Student: The target is adenylylsulfate kinase: MIVVICGPPGAGKTSIATRLRQALVLEYPTHTISLFHSDDYSRRTYERLYEEVRETGCDEIAIVDGTFYRRRWQTRFRSLSDVRVRFVYVTASLETCLARNRARAEADRIDEQGVHVVYREFSEPAADVRIDTDECSVSEAVERVVAAVRTWM

The starting design is a 68-residue minibinder: MEKVLEMLKKVYPEDDALDFVEFVKSQGVFSEEQVEKIEKGVEEYLERNGEVDEESFYTEITIVIDSL

Here is the predicted structure of the unmutated complex.
């Protein structure tokens, strides 16, 4: 199974994805739980993410953390026929996304102009789970995603 | 926008390059001077990066378009 954690920069995706992996390792000890971050790539990011997960087996859960703000990136992952793909859309207000980005370590911070562009141009996915981190904590978000994974398994 | 497509086809699949050109056209109607600025932005991106990273490329060129 592939679980895509998508949404604007600063919405809380990486926090949710990291803790989701920890929770799923405990709940599914016979599965291989992998986490891939788009931020770990400097070239051909979505192509490389796709290549990492396209052969995910039935005893595996691959978590993919990235914006996926372009419709074409979402469609490419959904086109995988031999593996289940689920989208978790993590959002917050633009003001919250900007504030959280400013609070990040410099190495992880993106240019604010880039936050504005991604937020404005975001093609909201037909997500299996929608999370607004203005309305819930990261802990609550992780519990909701784990509950959803139980129904997809 | 023929120059953009020509530059991108060297380092990016043609269908993906066409999708990018359609994206730019969807952002507005541009003068020849504005098109030249977009073309320069693409050229500078490719010079710096050597190939296309879809997330950074779309974001950086949208920033160029916003500055027009």
């Amino acid at each position: 199974m592939i679980v895509v954690i998508c949404g604007p920069p600063g919405a809380g995706k990486t926090s949710i994805a990291t803790r989701l992996r920890q929770a799923l390792v405990l709940e599914y000890p016979t599965h291989t739980i992998s986490l891939f971050h788009s931020d770990d790539y400097s070239r051909r990011t979505y192509e490389r993410l796709y290549e990492e997960v396209r052969e995910t087996g039935c005893d595996e859960i691959a978590i993919v953390d990235g914006t996926f703000y372009r419709r074409r990136w979402q469609t490419r992952f959904r086109s995988l026929s031999d593996v289940r793909v689920r989208f978790v859309y993590v959002t917050a207000s633009l003001e919250t996304c900007l504030a959280r980005n400013r609070a990040r370590a410099e190495a992880d911070r993106i240019d604010e102009q880039g936050v504005h562009v991604v937020y404005r141009e975001f093609s909201e996915p037909a997500a299996d789970v929608r999370i607004d981190t203005d309305e819930c904590s990261v802990s609550e978000a992780v519990e909701r995603v784990v509950a959803a994974v139980r129904t997809w398994m | 926008m023929e120059k953009v497509l020509e530059m991108l086809k060297k380092v990016y699949p043609e269908d993906d390059a066409l999708d990018f050109v359609e994206f730019v056209k969807s952002q507005g109607v541009f003068s020849e001077e504005q098109v030249e600025k977009i073309e320069k932005g693409v050229e500078e991106y490719l010079e710096r990066n050597g190939e296309v990273d879809e997330e950074s490329f779309y974001t950086e060129i949208t920033i160029v378009i916003d500055s027009l």

How does it sit?

Tutor: Every structure and outcome here is a computed prediction, with no laboratory measurement behind it. The binder's fourth helix does most of the touching, lying against target Tyr46, Tyr69, Arg70, Trp73 and the helix running from Gln113 to Arg120. The loop before it meets target Ser42, Arg43 and Thr45, while the binder's second helix reaches target Arg70 and Arg72.

Student: Binder Glu55, in the fourth helix, rests against target Tyr46 and Trp73 and hydrogen-bonds to Thr67. What does Glu55 to Gln do?

Tutor: It underperforms in silico against the parent, meaning the best design so far, here the starting one. No reliable binding pose emerges, so contacts cannot tell us why removing the charge hurts.

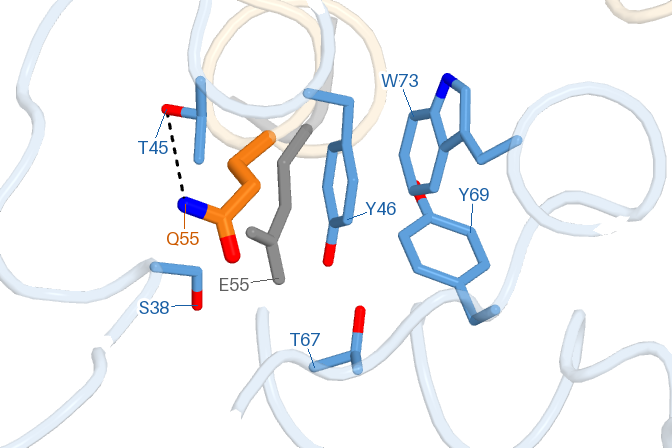
Glu55 to Gln near target Tyr46, Thr67 and Trp73, with the old side chain gray, the new one orange and target residues blue. These views use one predicted model apiece and draw its polar contacts as dashes; the description keeps to bonds found in a majority of the models.

Student: The next step combines Glu55 to Gln with Val52 to Leu and Thr59 to Ile. Val52, in the loop, grazes target Arg44; Thr59 hydrogen-bonds to target Tyr69 and lies against Gly114 and Val117.

Tutor: The trio scores above the parent and replaces it. Leu52 forms a backbone-to-backbone hydrogen bond with target Arg44, Gln55 hydrogen-bonds to Tyr46 and Thr67, and Ile59 meets Val118. Binder Glu54 trades its bonds to target Arg72 and Trp73 for hydrogen bonds to the backbone of Thr45 and Tyr46. A better-seated loop and added hydrophobic contact may both help, but this step cannot divide the credit.

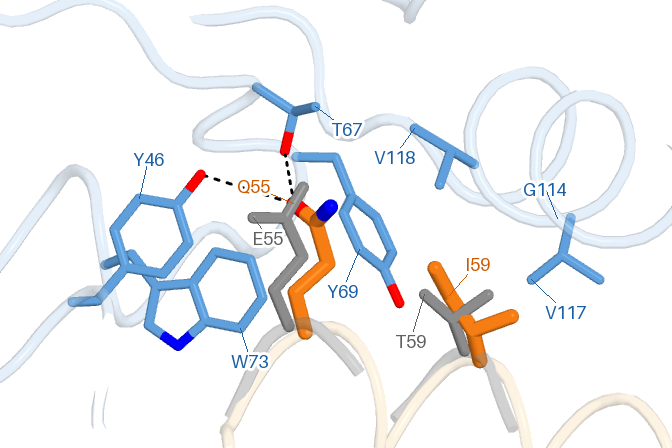
Glu55 to Gln and Thr59 to Ile, with target Tyr46, Thr67, Tyr69, Trp73 and Val118.

Student: What about Gln27 to Lys, in the second helix? The glutamine only brushes target Glu121.

Tutor: The modelled interface improves, and Lys27 is kept. It forms a salt bridge with Glu121, so the likely gain is a long, positive side chain finding an opposite charge.

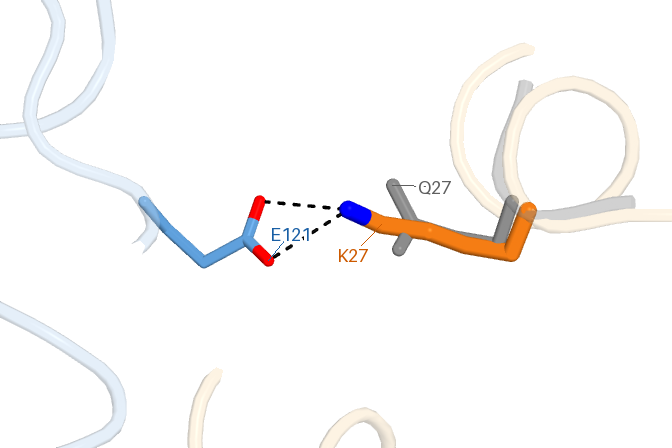
Gln27 to Lys beside target Glu121.

Student: Now Asp15 to Glu with Lys40 to Arg. Asp15, in the second helix, hardly reaches target Arg72, and Lys40, in the third, has no lasting target contact.

Tutor: This pair outperforms the parent in silico, and both carry forward. Glu15 lies against Arg72 and forms a salt bridge with it, while Arg40 stays clear of the target. Glutamate's extra reach is the plausible cause, though the changes are not separated.

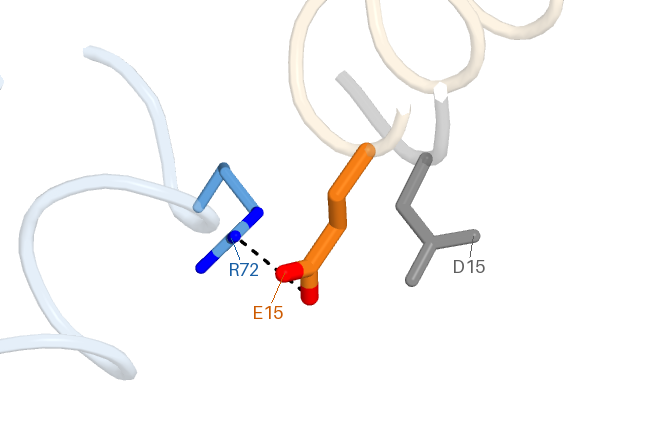
Asp15 to Glu beside target Arg72.

Student: Suppose we take Phe23 to Ser, Leu52 to Glu and Thr62 to Lys. Phe23 leans on target Arg70, Leu52 bonds to the Arg44 backbone, and Thr62 touches Val117.

Tutor: The variant scores far below the parent, with no dependable pose. Losing an aromatic ring, charging the loop or placing lysine beside a valine could each be costly; we cannot tell which.

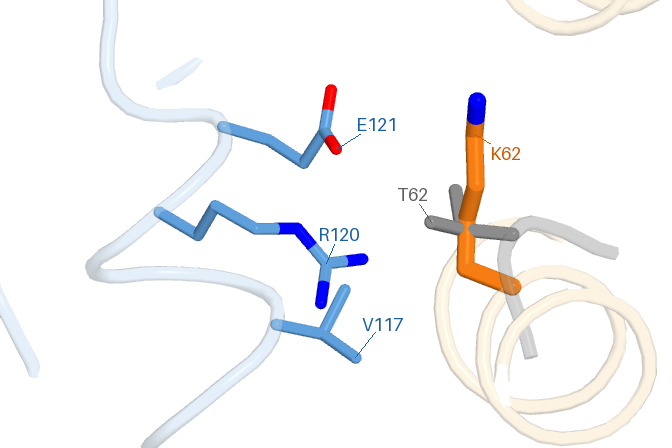
Thr62 to Lys near target Val117, Arg120 and Glu121.

Student: In the loop, binder Glu51 lies against target Arg43 and forms a salt bridge with it. How does Glu51 to Arg fare?

Tutor: The modelled interface deteriorates sharply. Arg51 still touches Arg43, but puts positive charge close to both it and target Arg44, so repulsion is the likely problem. Binder Glu54 also loses its contact with Arg44 and its bond to the Thr45 backbone.

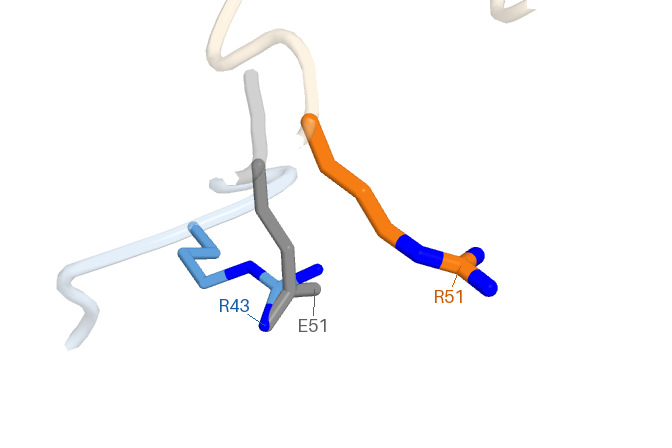
Glu51 to Arg beside target Arg43.

Student: And Asn49 to Gln? That asparagine, in the third helix, just skims target Arg43.

Tutor: It underperforms in silico by a wide margin. Gln49 finds no stable contact, and binder Asp53 and Glu54 lose hydrogen bonds to the backbone of target Thr45 and Glu47, respectively. Perhaps the shorter asparagine helps shape the following loop.

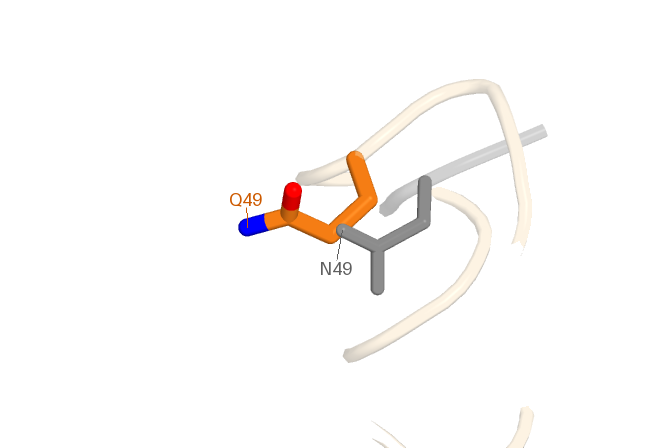
Asn49 to Gln, with no target residue near enough to draw.

Student: Next come Tyr12 to Phe and Tyr58 to Asp. Tyr12 is in a loop without steady target contact; Tyr58, in the fourth helix, rests on target Arg70.

Tutor: The result is about level with the parent, which stays. Phe12 remains out of contact. Asp58 keeps touching Arg70, adds a salt bridge to it and hydrogen-bonds to target Tyr69, but binder Glu15 loses its bridge to Arg72. The gains and losses may cancel.

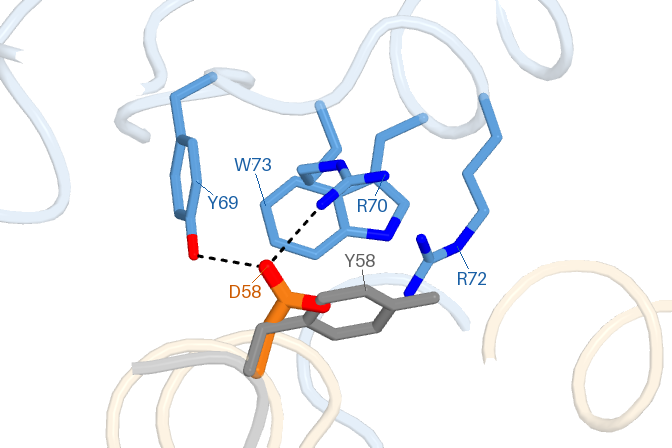
Tyr58 to Asp near target Tyr69, Arg70, Arg72 and Trp73.

Student: What if we revert Gln55 to Glu? In this parent, the glutamine hydrogen-bonds to target Thr67 and nestles against Tyr69 and Trp73.

Tutor: The reversion scores below the parent. Glu55 keeps those contacts and also touches target Tyr46, so contacts alone do not explain it. Enclosing a charge among aromatic rings may be costly in this arrangement, yet glutamate did better in the starting design. The preference evidently depends on the rest of the binder.

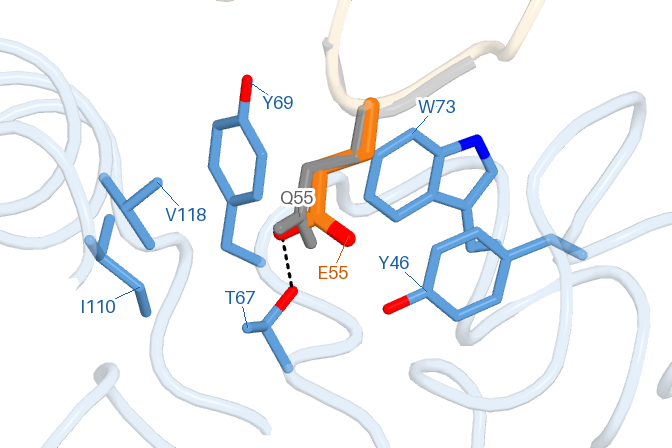
Gln55 to Glu among target Tyr46, Thr67, Tyr69 and Trp73.

Student: Consider Met7 to Lys with Ile59 to Thr. Met7, in the first helix, has no regular target contact, while Ile59 sits against target Gly114 and Val118.

Tutor: Here the modelled interface deteriorates greatly. Thr59 regains its hydrogen bond to target Tyr69 and touches Gly114 and Val117, but leaves Val118; binder Glu54 loses contacts with Arg44 and Thr45. This patch may prefer a larger hydrophobic residue, although Lys7, still away from the target, could instead disturb the binder's fold.

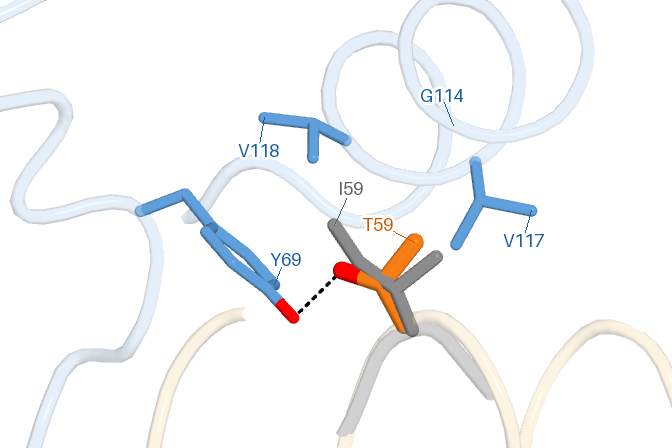
Ile59 to Thr near target Tyr69, Gly114, Val117 and Val118.

Student: Binder Asp16, in the second helix, has a salt bridge to target Arg72. What happens with Asp16 to Gln?

Tutor: In silico, it underperforms the parent. Gln16 scarcely meets Arg72, and binder Glu15 loses its bridge too, though Asp19 gains one. Leu52's backbone bond to target Arg44 also disappears. The charge at position 16 probably helps hold the wider arrangement.

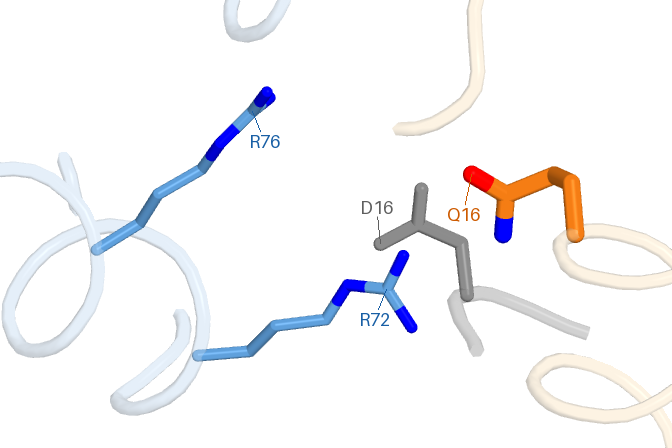
Asp16 to Gln near target Arg72 and Arg76.

Student: How about Tyr12 to Trp, at that loop position with no persistent target contact?

Tutor: Trp12 scores above the parent and is carried forward. It makes no steady target contact either, and binder Glu51 loses its salt bridge to target Arg43, so the contacts do not account for the gain. The larger ring might help the binder's own packing.

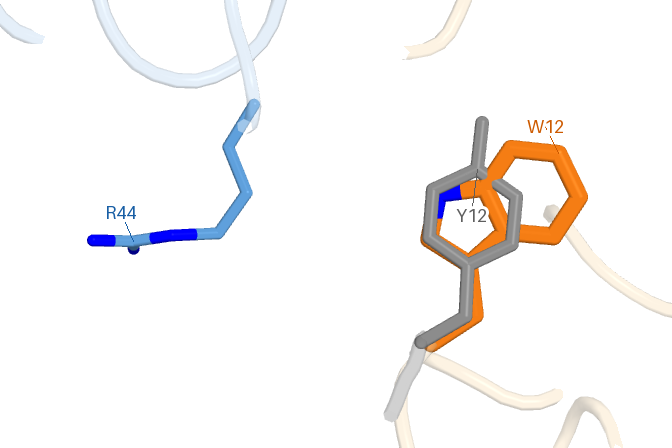
Tyr12 to Trp, with target Arg44.

Student: Leu52 hydrogen-bonds through its backbone to target Arg44. What does Leu52 to Pro give?

Tutor: A large deterioration of the modelled interface, with no trustworthy pose. Proline lacks a backbone NH and restricts the chain's angles, and either property could spoil that pairing.

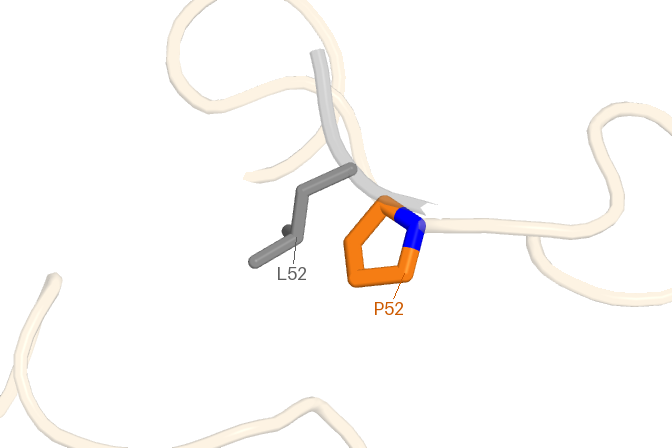
Leu52 to Pro, with no target residue close enough to show.

Student: Another step joins Glu15 to Gln, Phe23 to Arg and Ile63 to Phe. The old residues contact target Arg72, Arg70 and Gln113, respectively, with Glu15 making a salt bridge.

Tutor: Together they score far below the parent, and the prediction settles on no convincing pose. Removing an acid, setting arginine against arginine and adding bulk to the fourth helix are all suspects, none of them isolated.

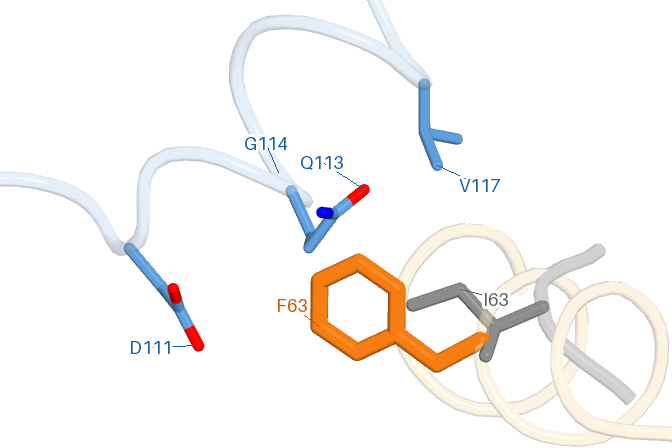
Ile63 to Phe near target Asp111, Gln113, Gly114 and Val117.

Student: What of Glu54 to Phe? The glutamate touches target Arg44, Tyr46 and Trp73 and hydrogen-bonds to the backbone of Thr45, Tyr46 and Glu47.

Tutor: It heavily underperforms in silico and yields no credible pose. A carboxylate suits the exposed backbone NH groups at the start of a helix, which is where those target residues lie. A phenyl ring cannot replace such bonds, which probably explains the loss.

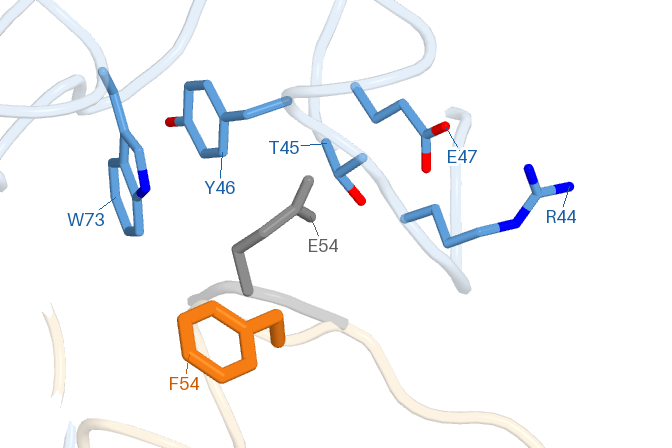
Glu54 to Phe, overlaid on the parent's pose, with target Arg44, Thr45, Tyr46, Glu47 and Trp73.

Student: Take Ile59 to Val with Asp66 to Ser, both in the fourth helix. Ile59 contacts target Gly114 and Val118, and Asp66 has a salt bridge to Arg120.

Tutor: The modelled interface deteriorates. Val59 touches target Val117 instead, and Ser66 only grazes Arg120. Reduced hydrophobic reach, the missing charge pair or both could be responsible.

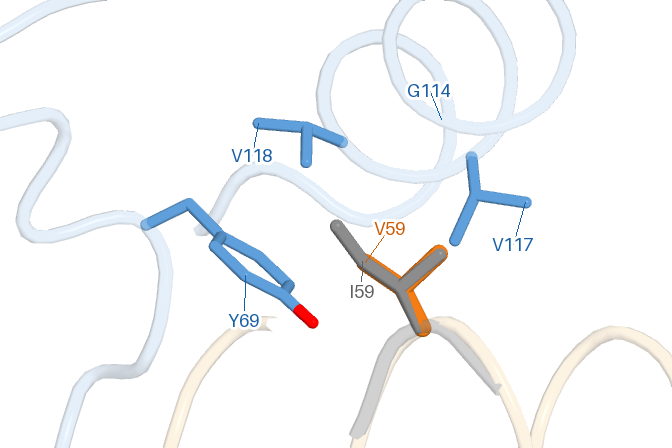
Ile59 to Val near target Tyr69, Gly114, Val117 and Val118.

Student: And Leu52 to Ile, again at the backbone bond with target Arg44?

Tutor: That scores far below the parent. Ile52 is left with only a glancing contact to Arg44, and binder Glu15 loses Arg72. Salt bridges from binder Asp19 to Arg72 and Glu51 to Arg43, plus a bond from Asp53 to the Arg44 backbone, do not compensate. Isoleucine branches next to the backbone, like the original valine, which also only grazed Arg44, so that shape may hinder the pairing.

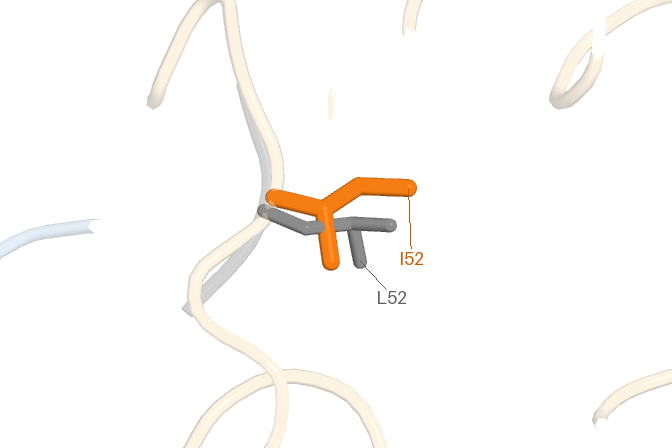
Leu52 to Ile, with no target residue within drawing range.

Student: Which design comes out best overall?

Tutor: The parent established by Tyr12 to Trp: MEKVLEMLKKVWPEEDALDFVEFVKSKGVFSEEQVEKIERGVEEYLERNGELDEQSFYIEITIVIDSL

It carries Trp12, Glu15, Lys27, Arg40, Leu52, Gln55 and Ile59. It scores far above the starting design, and its interface is predicted with confidence.

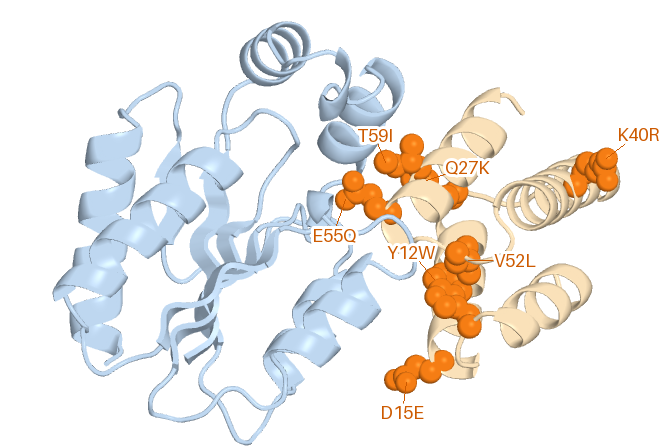
The final complex, with the target pale blue, the binder pale orange and side chains that differ from the start as orange spheres.

Student: So what does this target want from a binder?

Tutor: The predictions favor acids facing its arginines: binder Glu15 and Asp16 at Arg72, Glu51 near Arg43 and Arg44, and probably Asp66 at Arg120. Target Glu121 invites the opposite charge, supplied by Lys27.

They also favor a precisely shaped loop, with Asn49 leading in, Leu52 pairing with the target's Arg44 backbone, and Asp53 and Glu54 bonding to the backbone from Thr45 to Glu47. Along the fourth helix, neutral Gln55 suits the target's aromatic pocket in this design, and hydrophobic Ile59 appears to suit Gly114 and Val118. Binder Phe23, Thr62 and Ile63 add packing, though none is tested alone, and Trp12 helps without steady target contact.

The predictions argue against positive charge at binder position 51, a longer amide at 49, proline or isoleucine at 52, an aromatic ring at 54 and neutralizing 16. Even a conservative change around that loop can carry a large predicted cost.